Antibody replacements against a VapC PIN domain ribonuclease

A protein surface that mixes acidic, basic and nonpolar side chains poses a problem of balance: a binder must cover the hydrocarbon while compensating each charge that it shields from water. The target here, a VapC toxin family PIN domain ribonuclease from unclassified Elusimicrobiota, offered such a surface, largely on helices, to an antibody Fv. All structures and binding effects described here were predicted by computation, and none was measured at the bench.

Target sequence: MIPINILLDTTILIDIFRGCRPAIDWLKSQSDKNIGISGFAVFEILQGSRNKEEMLSLQKKLEKFPVFWPTEDDCNRALATFANLYLSHGVEVIDVLIAYTTIGLDIPIVTLNEKHFKPISGLKTIIPYQ

Starting Fv: VH: QVQLVQSGAEVKKPGESVKVSCKASGYTFTSYDIHWVRQAPGQGLEWMGWILISRDITQYNEKFKGRVTITADKSTSTAYMELSSLRSEDTAVYYCARVFPGSAYWGQGTTVTVSS VL: DIQMTQSPSSLSASVGDRVTITCKASQNIDDDLAWYQQKPGKAPKLLISSADILQSGVPSRFSGSGSGTDFTLTISSLQPEDFATYFCQQQYPLPGTFGQGTKVEIK

Here is the predicted structure of the unmutated complex.
């Protein structure tokens, strides 16, 4: 098991892949961190492709990151939280699954979408740039 | 099909400004970014700047130092590049492009001629 | 900024020849390199993305290779329609920097 310090969510990964200067500068400032991504973030990124060439290019970019999946226990906790918060807060299935993957690893998630994760207790979030 | 259609050729005098439009069709305009690239006669390609339309974030090549402004109009699916304080060395073909990992779609180009 | 050095700046070749164009980045860019073909009066056309991914509709005689700092575009058997200028581009991080181009002339 690779000891990782933070997970990046989809919003940060997209900015990095687009070469957005704040994202690149932030990534350079994290040279002492071991960075991972959720398998569900991989799904979200690949879902943005419209053809084989885009799919292959995104897959190449994602290969650089260790990928983490929730345990069965993480999934059960995600399901319970979804059932509890869906009607009151409109939480998204993918966001809850990413959240519990992250909670299960006991590390923070780096995101530009803190508000989507806010209702989920036990999740530590970091907003790296504007 | 993805298509970027640019405004027509322009002839300008030094000190004036030019605004080039880039009308996008065949995809969800707010889901992608638009880059602007120029090519002087007989020269290579030069990246000018970029806009991430969904968040209205822009980034410019420092070479242009505040002379370039990139905007987008979501209601018409049109991106714009304005270059001010024109000089003769700004004579070029200006391209818009939709760039994504693994793909790139280019407009037809807009010739801007700056002459005294 | 990342500098992209293309070589040669021009070449002459006969139909059927194998043509090799190289591009060198001033620092590691992993595989974030594209190859474009440009004919006079036309916008650049993407041939290869991510160093070695051939675009749909581009003939299989075109191929790309390399990673890190050294990249190669190969045309295995030059055809008359391949007379053009070829550019590499590093796209990430921004600003995206282009090589100066390689003009391929058919002898």

Numbering is sequential along each chain. Antibody residues are marked heavy or light, and all others belong to the target. In the starting design, the first baseline, heavy CDR-H2 faced Asp15, Arg18, Cys20 and Arg21, while heavy CDR-H3 lay against the helix carrying Glu54, Ser57, Leu58 and Lys61. Light-chain aspartates met that helix's lysines, and light CDR-L3 covered the region from Phe17 to Ile24.

The first design, heavy G102M in CDR-H3, was strongly disfavored by the calculation. Heavy Gly102 had hydrogen-bonded through its backbone to Ser57, but the methionine version yielded no reliable binding geometry. The loop may have lain too close to the helix to admit a long side chain, or needed a backbone shape that suits glycine. The baseline was kept.

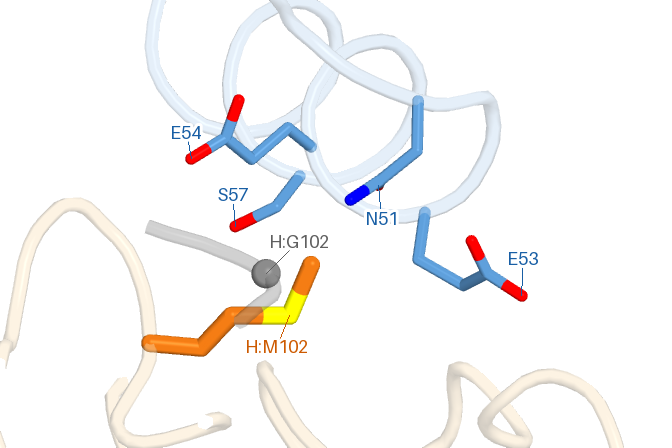
Heavy G102M near target Asn51, Glu53, Glu54 and Ser57, with the old side chain gray, the new one orange and target residues blue. Only one of the repeated predictions is pictured each time, with dashes for its possible hydrogen bonds; some don't hold up in repeat predictions, and the text doesn't count them.

Heavy L52D in CDR-H2, together with light L94Q in CDR-L3, outperformed the baseline in silico. Heavy Leu52 had rested against Arg18, whereas the aspartate formed a salt bridge with it, as heavy Asp33 now did too. Light Gln94 still covered Gly19 and added a backbone hydrogen bond to Arg21. Arg18 lost its contacts with heavy Ser31 and light Tyr92 and came close to the like charge of heavy Arg55. More polar surroundings plausibly suited these arginines, although neither replacement could be credited alone. Both entered the baseline.

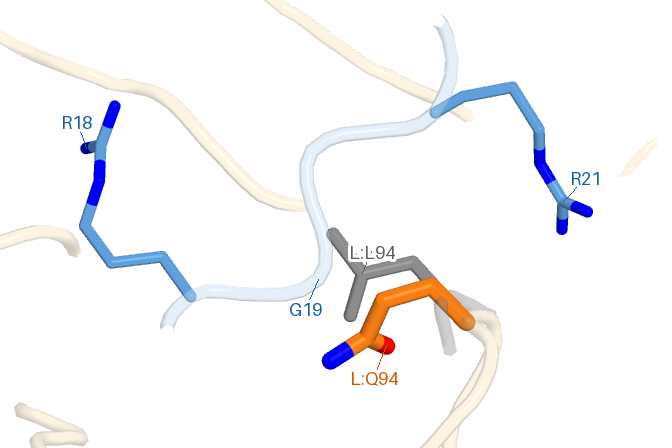
Light L94Q with target Arg18, Gly19 and Arg21.

Combining heavy P101L in CDR-H3 with light Q55L in CDR-L2 was predicted to destabilize the complex greatly. Heavy Pro101 had nestled against Phe17, Leu58 and Lys61; leucine kept the latter two but traded Phe17 for Ser57. Light Leu55 lay against Glu53 as the glutamine had, now with nothing polar to offer the carboxylate. Hydrogen bonds from heavy Gln59 to the Arg21 backbone and from light Ser50 to Ser57 also disappeared. Either replacement could have been responsible, and both were dropped.

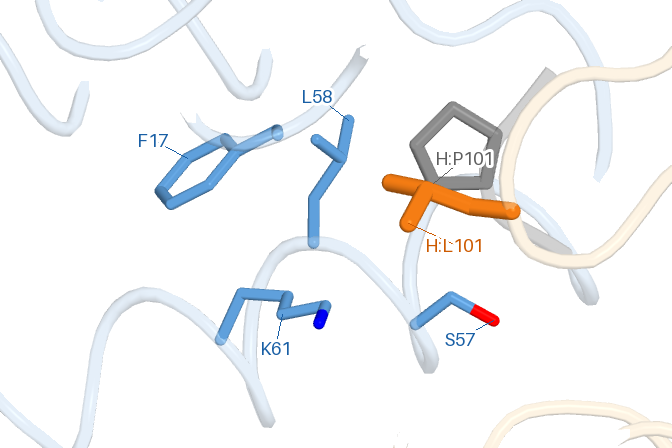
Heavy P101L with target Phe17, Ser57, Leu58 and Lys61.

Heavy D52G ranked about level with the baseline. Glycine gave up the salt bridge and only grazed Arg18. That bridge therefore seemed dispensable, perhaps because heavy Asp33 already supplied a countercharge. Heavy Asp52 was retained.

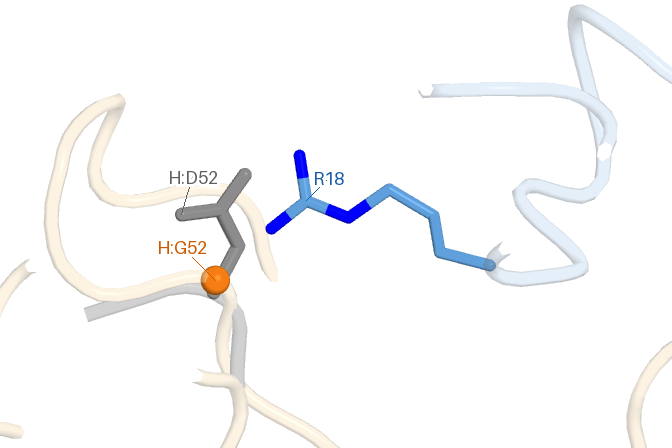
Heavy D52G with target Arg18.

For heavy D56G with heavy P101I, the predicted effect was essentially neutral. Heavy position 56, in CDR-H2, made no lasting target contact in either form. Heavy Ile101 preserved the proline's contacts, including Phe17, and also reached Ser57. The heavy Gly102 hydrogen bond to Ser57 was lost, while light Ser56 gained one to Glu53. Proline thus appeared replaceable by a suitably shaped nonpolar residue, at least in this pairing, but the baseline stood.

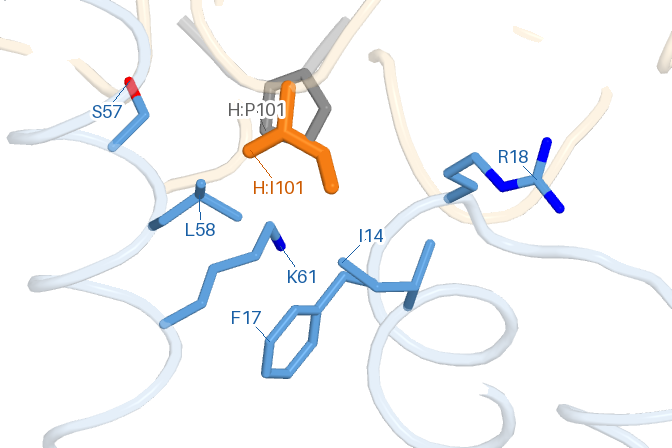
Heavy P101I with target Ile14, Phe17, Arg18, Ser57, Leu58 and Lys61.

Light D30E in CDR-L1 neither outperformed nor underperformed the baseline in silico. Both acids lay against Lys64 and formed a salt bridge with it, although a hydrogen bond from light Ser49 to Ser57 lapsed. A flexible lysine could presumably accommodate either length. The replacement was not adopted.

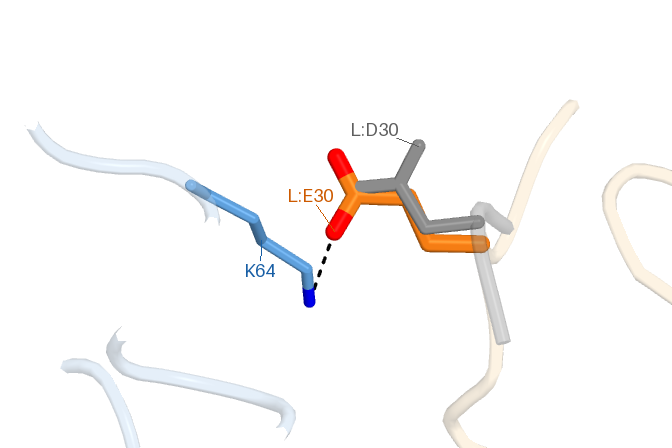
Light D30E with target Lys64.

The design pairing light L54F in CDR-L2 with light P95V in CDR-L3 ranked lower. Light position 54 only brushed Glu53 before and after. Light Val95 lost the proline's faint contact with Arg21, while light Gln94 gained a hydrogen bond to that arginine. These small shifts did not explain the decline, which may have come from altered loop support. Neither replacement was kept.

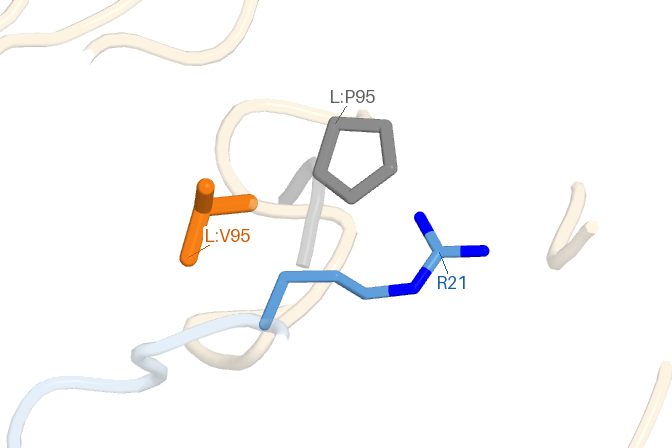
Light P95V with target Arg21.

Light D32N in CDR-L1 was favored by the calculation. The aspartate had formed salt bridges with Lys61 and Lys64, whereas asparagine simply hydrogen-bonded to Lys61. Heavy Trp50 lost contact with Cys20, and heavy Gln59 with Arg21, so the contacts alone did not account for the gain. Possibly a neutral amide was cheaper to bury, or eased repulsion beside light Asp30 and Asp31. This design became the baseline.

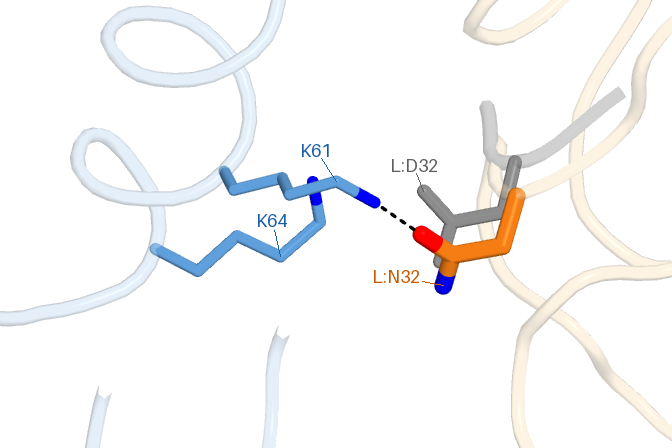
Light D32N with target Lys61 and Lys64.

The predicted effect of heavy D33Y in CDR-H1 was strongly negative. Tyrosine still lay against Arg18 and added a hydrogen bond to Asp15, but could not reproduce the aspartate's salt bridge. Arg18 also lost its bridge to heavy Asp52 and its packing with heavy Trp50, and instead met heavy Ser31 and heavy Phe100. The bulky, neutral ring probably displaced the arginine from its acidic partners. Heavy Asp33 stayed.

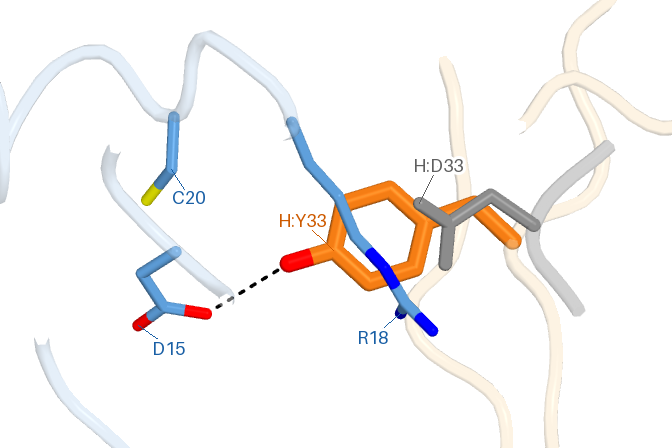
Heavy D33Y with target Asp15, Arg18 and Cys20.

Heavy D52L with light Q94L, restoring both original leucines, ranked far lower. Heavy Leu52 scarcely reached Asp15 or Arg18, and Arg18 lost both salt bridges and its packing against heavy Asp33 and heavy Trp50. Light Leu94 kept the contacts with Gly19 and Arg21 but lacked the glutamine's hydrogen bond to the Arg18 backbone. Since glycine had been tolerated at heavy 52, the missing charge there was unlikely to be the whole cause. Leucine may have disturbed the seating of Arg18, the glutamine may have mattered, or both. The baseline was unchanged.

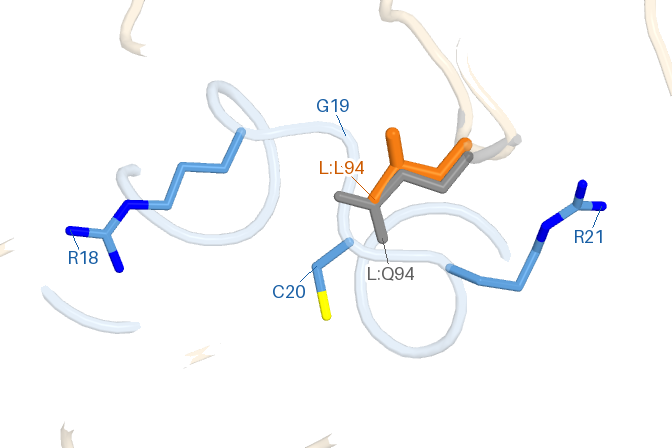
Light Q94L with target Arg18, Gly19, Cys20 and Arg21.

Light P93V in CDR-L3 was predicted to stabilize the complex. Valine sat against Arg21 and Ile24 just as proline had, so no new contact explained the result. Its branched side chain may have fitted their hydrocarbon better, or its freer backbone may have let the loop settle. It was carried into the baseline.

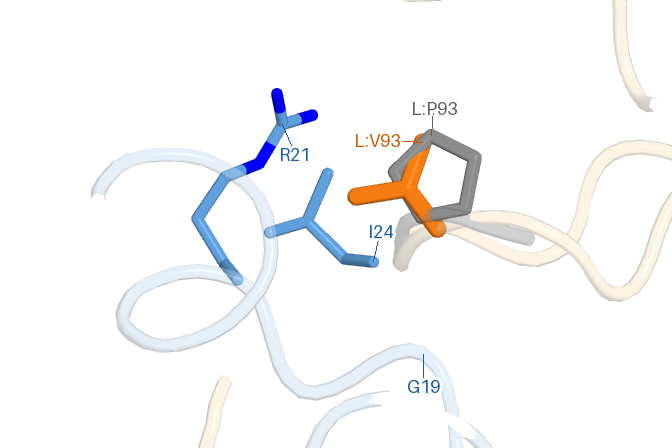
Light P93V with target Gly19, Arg21 and Ile24.

Heavy Y32F in CDR-H1 with heavy P101N underperformed in silico. Heavy Phe32 lost the tyrosine's marginal contacts with Arg50 and Glu54. Heavy Asn101 kept Leu58 and Lys61 but exchanged packing on Phe17 for a hydrogen bond to its backbone, and light Gln94 no longer packed on Gly19. An amide may have suited this largely nonpolar patch poorly, though the two replacements were not separated. Both were discarded.

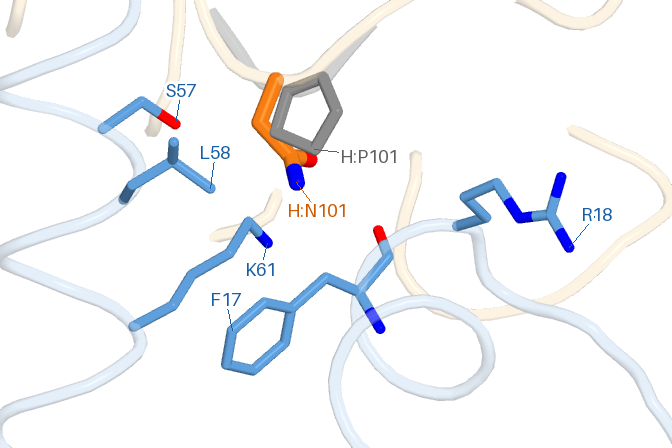
Heavy P101N with target Phe17, Arg18, Ser57, Leu58 and Lys61.

Light Y92N in CDR-L3 left the ranking about the same. The tyrosine had leaned on Ile24, while asparagine only skimmed Ile16, Gly19 and Ile24. The ring apparently contributed little, perhaps because light Val93 also covered Ile24. The baseline kept the tyrosine.

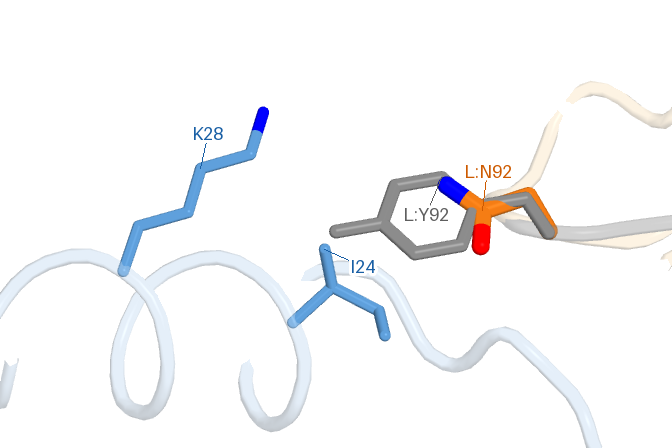
Light Y92N with target Ile24 and Lys28.

Heavy D52G, applied to the current baseline, was neither favored nor disfavored by the calculation. Glycine removed the salt bridge to Arg18 but also an unfavorable approach to Asp15, and these effects may have offset each other. Packing of heavy Asp33 on Arg18 and of light Gln94 on Gly19 also faded. The aspartate remained.

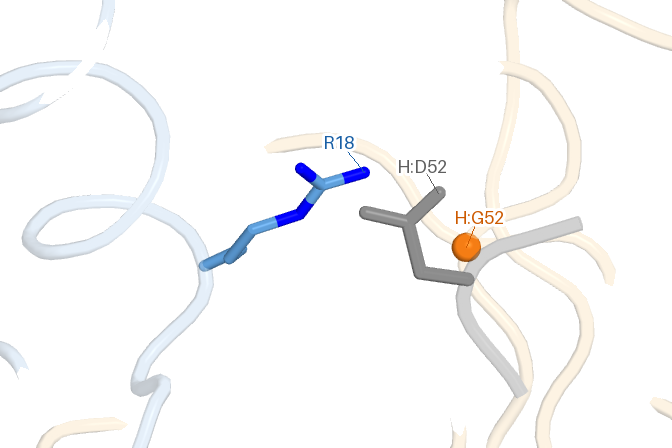
Heavy D52G with target Arg18.

The best design overall carried heavy L52D and light D32N, P93V and L94Q. It ranked far higher than the starting Fv, and its interface was predicted with confidence.

Final Fv: VH: QVQLVQSGAEVKKPGESVKVSCKASGYTFTSYDIHWVRQAPGQGLEWMGWIDISRDITQYNEKFKGRVTITADKSTSTAYMELSSLRSEDTAVYYCARVFPGSAYWGQGTTVTVSS VL: DIQMTQSPSSLSASVGDRVTITCKASQNIDDNLAWYQQKPGKAPKLLISSADILQSGVPSRFSGSGSGTDFTLTISSLQPEDFATYFCQQQYVQPGTFGQGTKVEIK

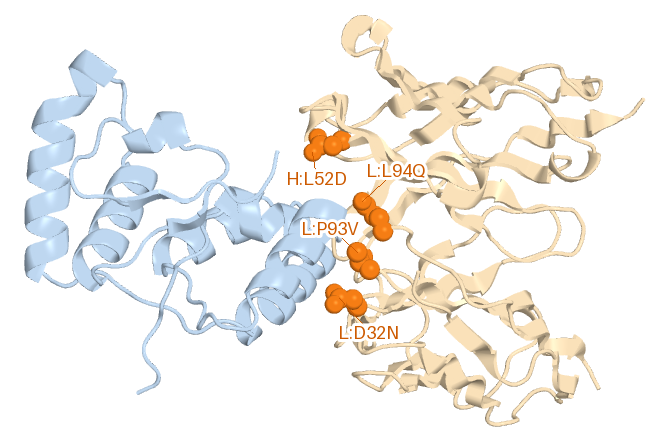
The whole final complex, with the target pale blue, the antibody pale orange and side chains that differ from the start as orange spheres.

Against this target, the predictions favored cradling Arg18 with an acid at heavy 33, alongside heavy Trp50 and aspartate or glycine at heavy 52. Along the lysine-bearing helix, they favored glycine at heavy 102 and proline, or possibly isoleucine, at heavy 101 against Phe17 and Leu58. Either acid served at light 30, but a neutral amide was preferred at light 32. In light CDR-L3, valine was preferred at 93, and glutamine at 94 in company with heavy Asp52, while 92 needed no ring. Salt bridges from heavy Arg55 to Asp15, heavy Arg98 to Glu54, and light Asp31 and Asp52 to Lys60 also supported the modelled interface, though these positions were never varied.

The clearest things to avoid, by these predictions, were methionine at heavy 102, tyrosine at heavy 33, and leucines together at heavy 52 and light 94. Leucine or asparagine at heavy 101, leucine at light 55, phenylalanine at heavy 32 or light 54, and valine at light 95 were suspect, but each appeared only in a pair. Throughout, the placement of a charge seemed to matter more than the mere presence of another salt bridge.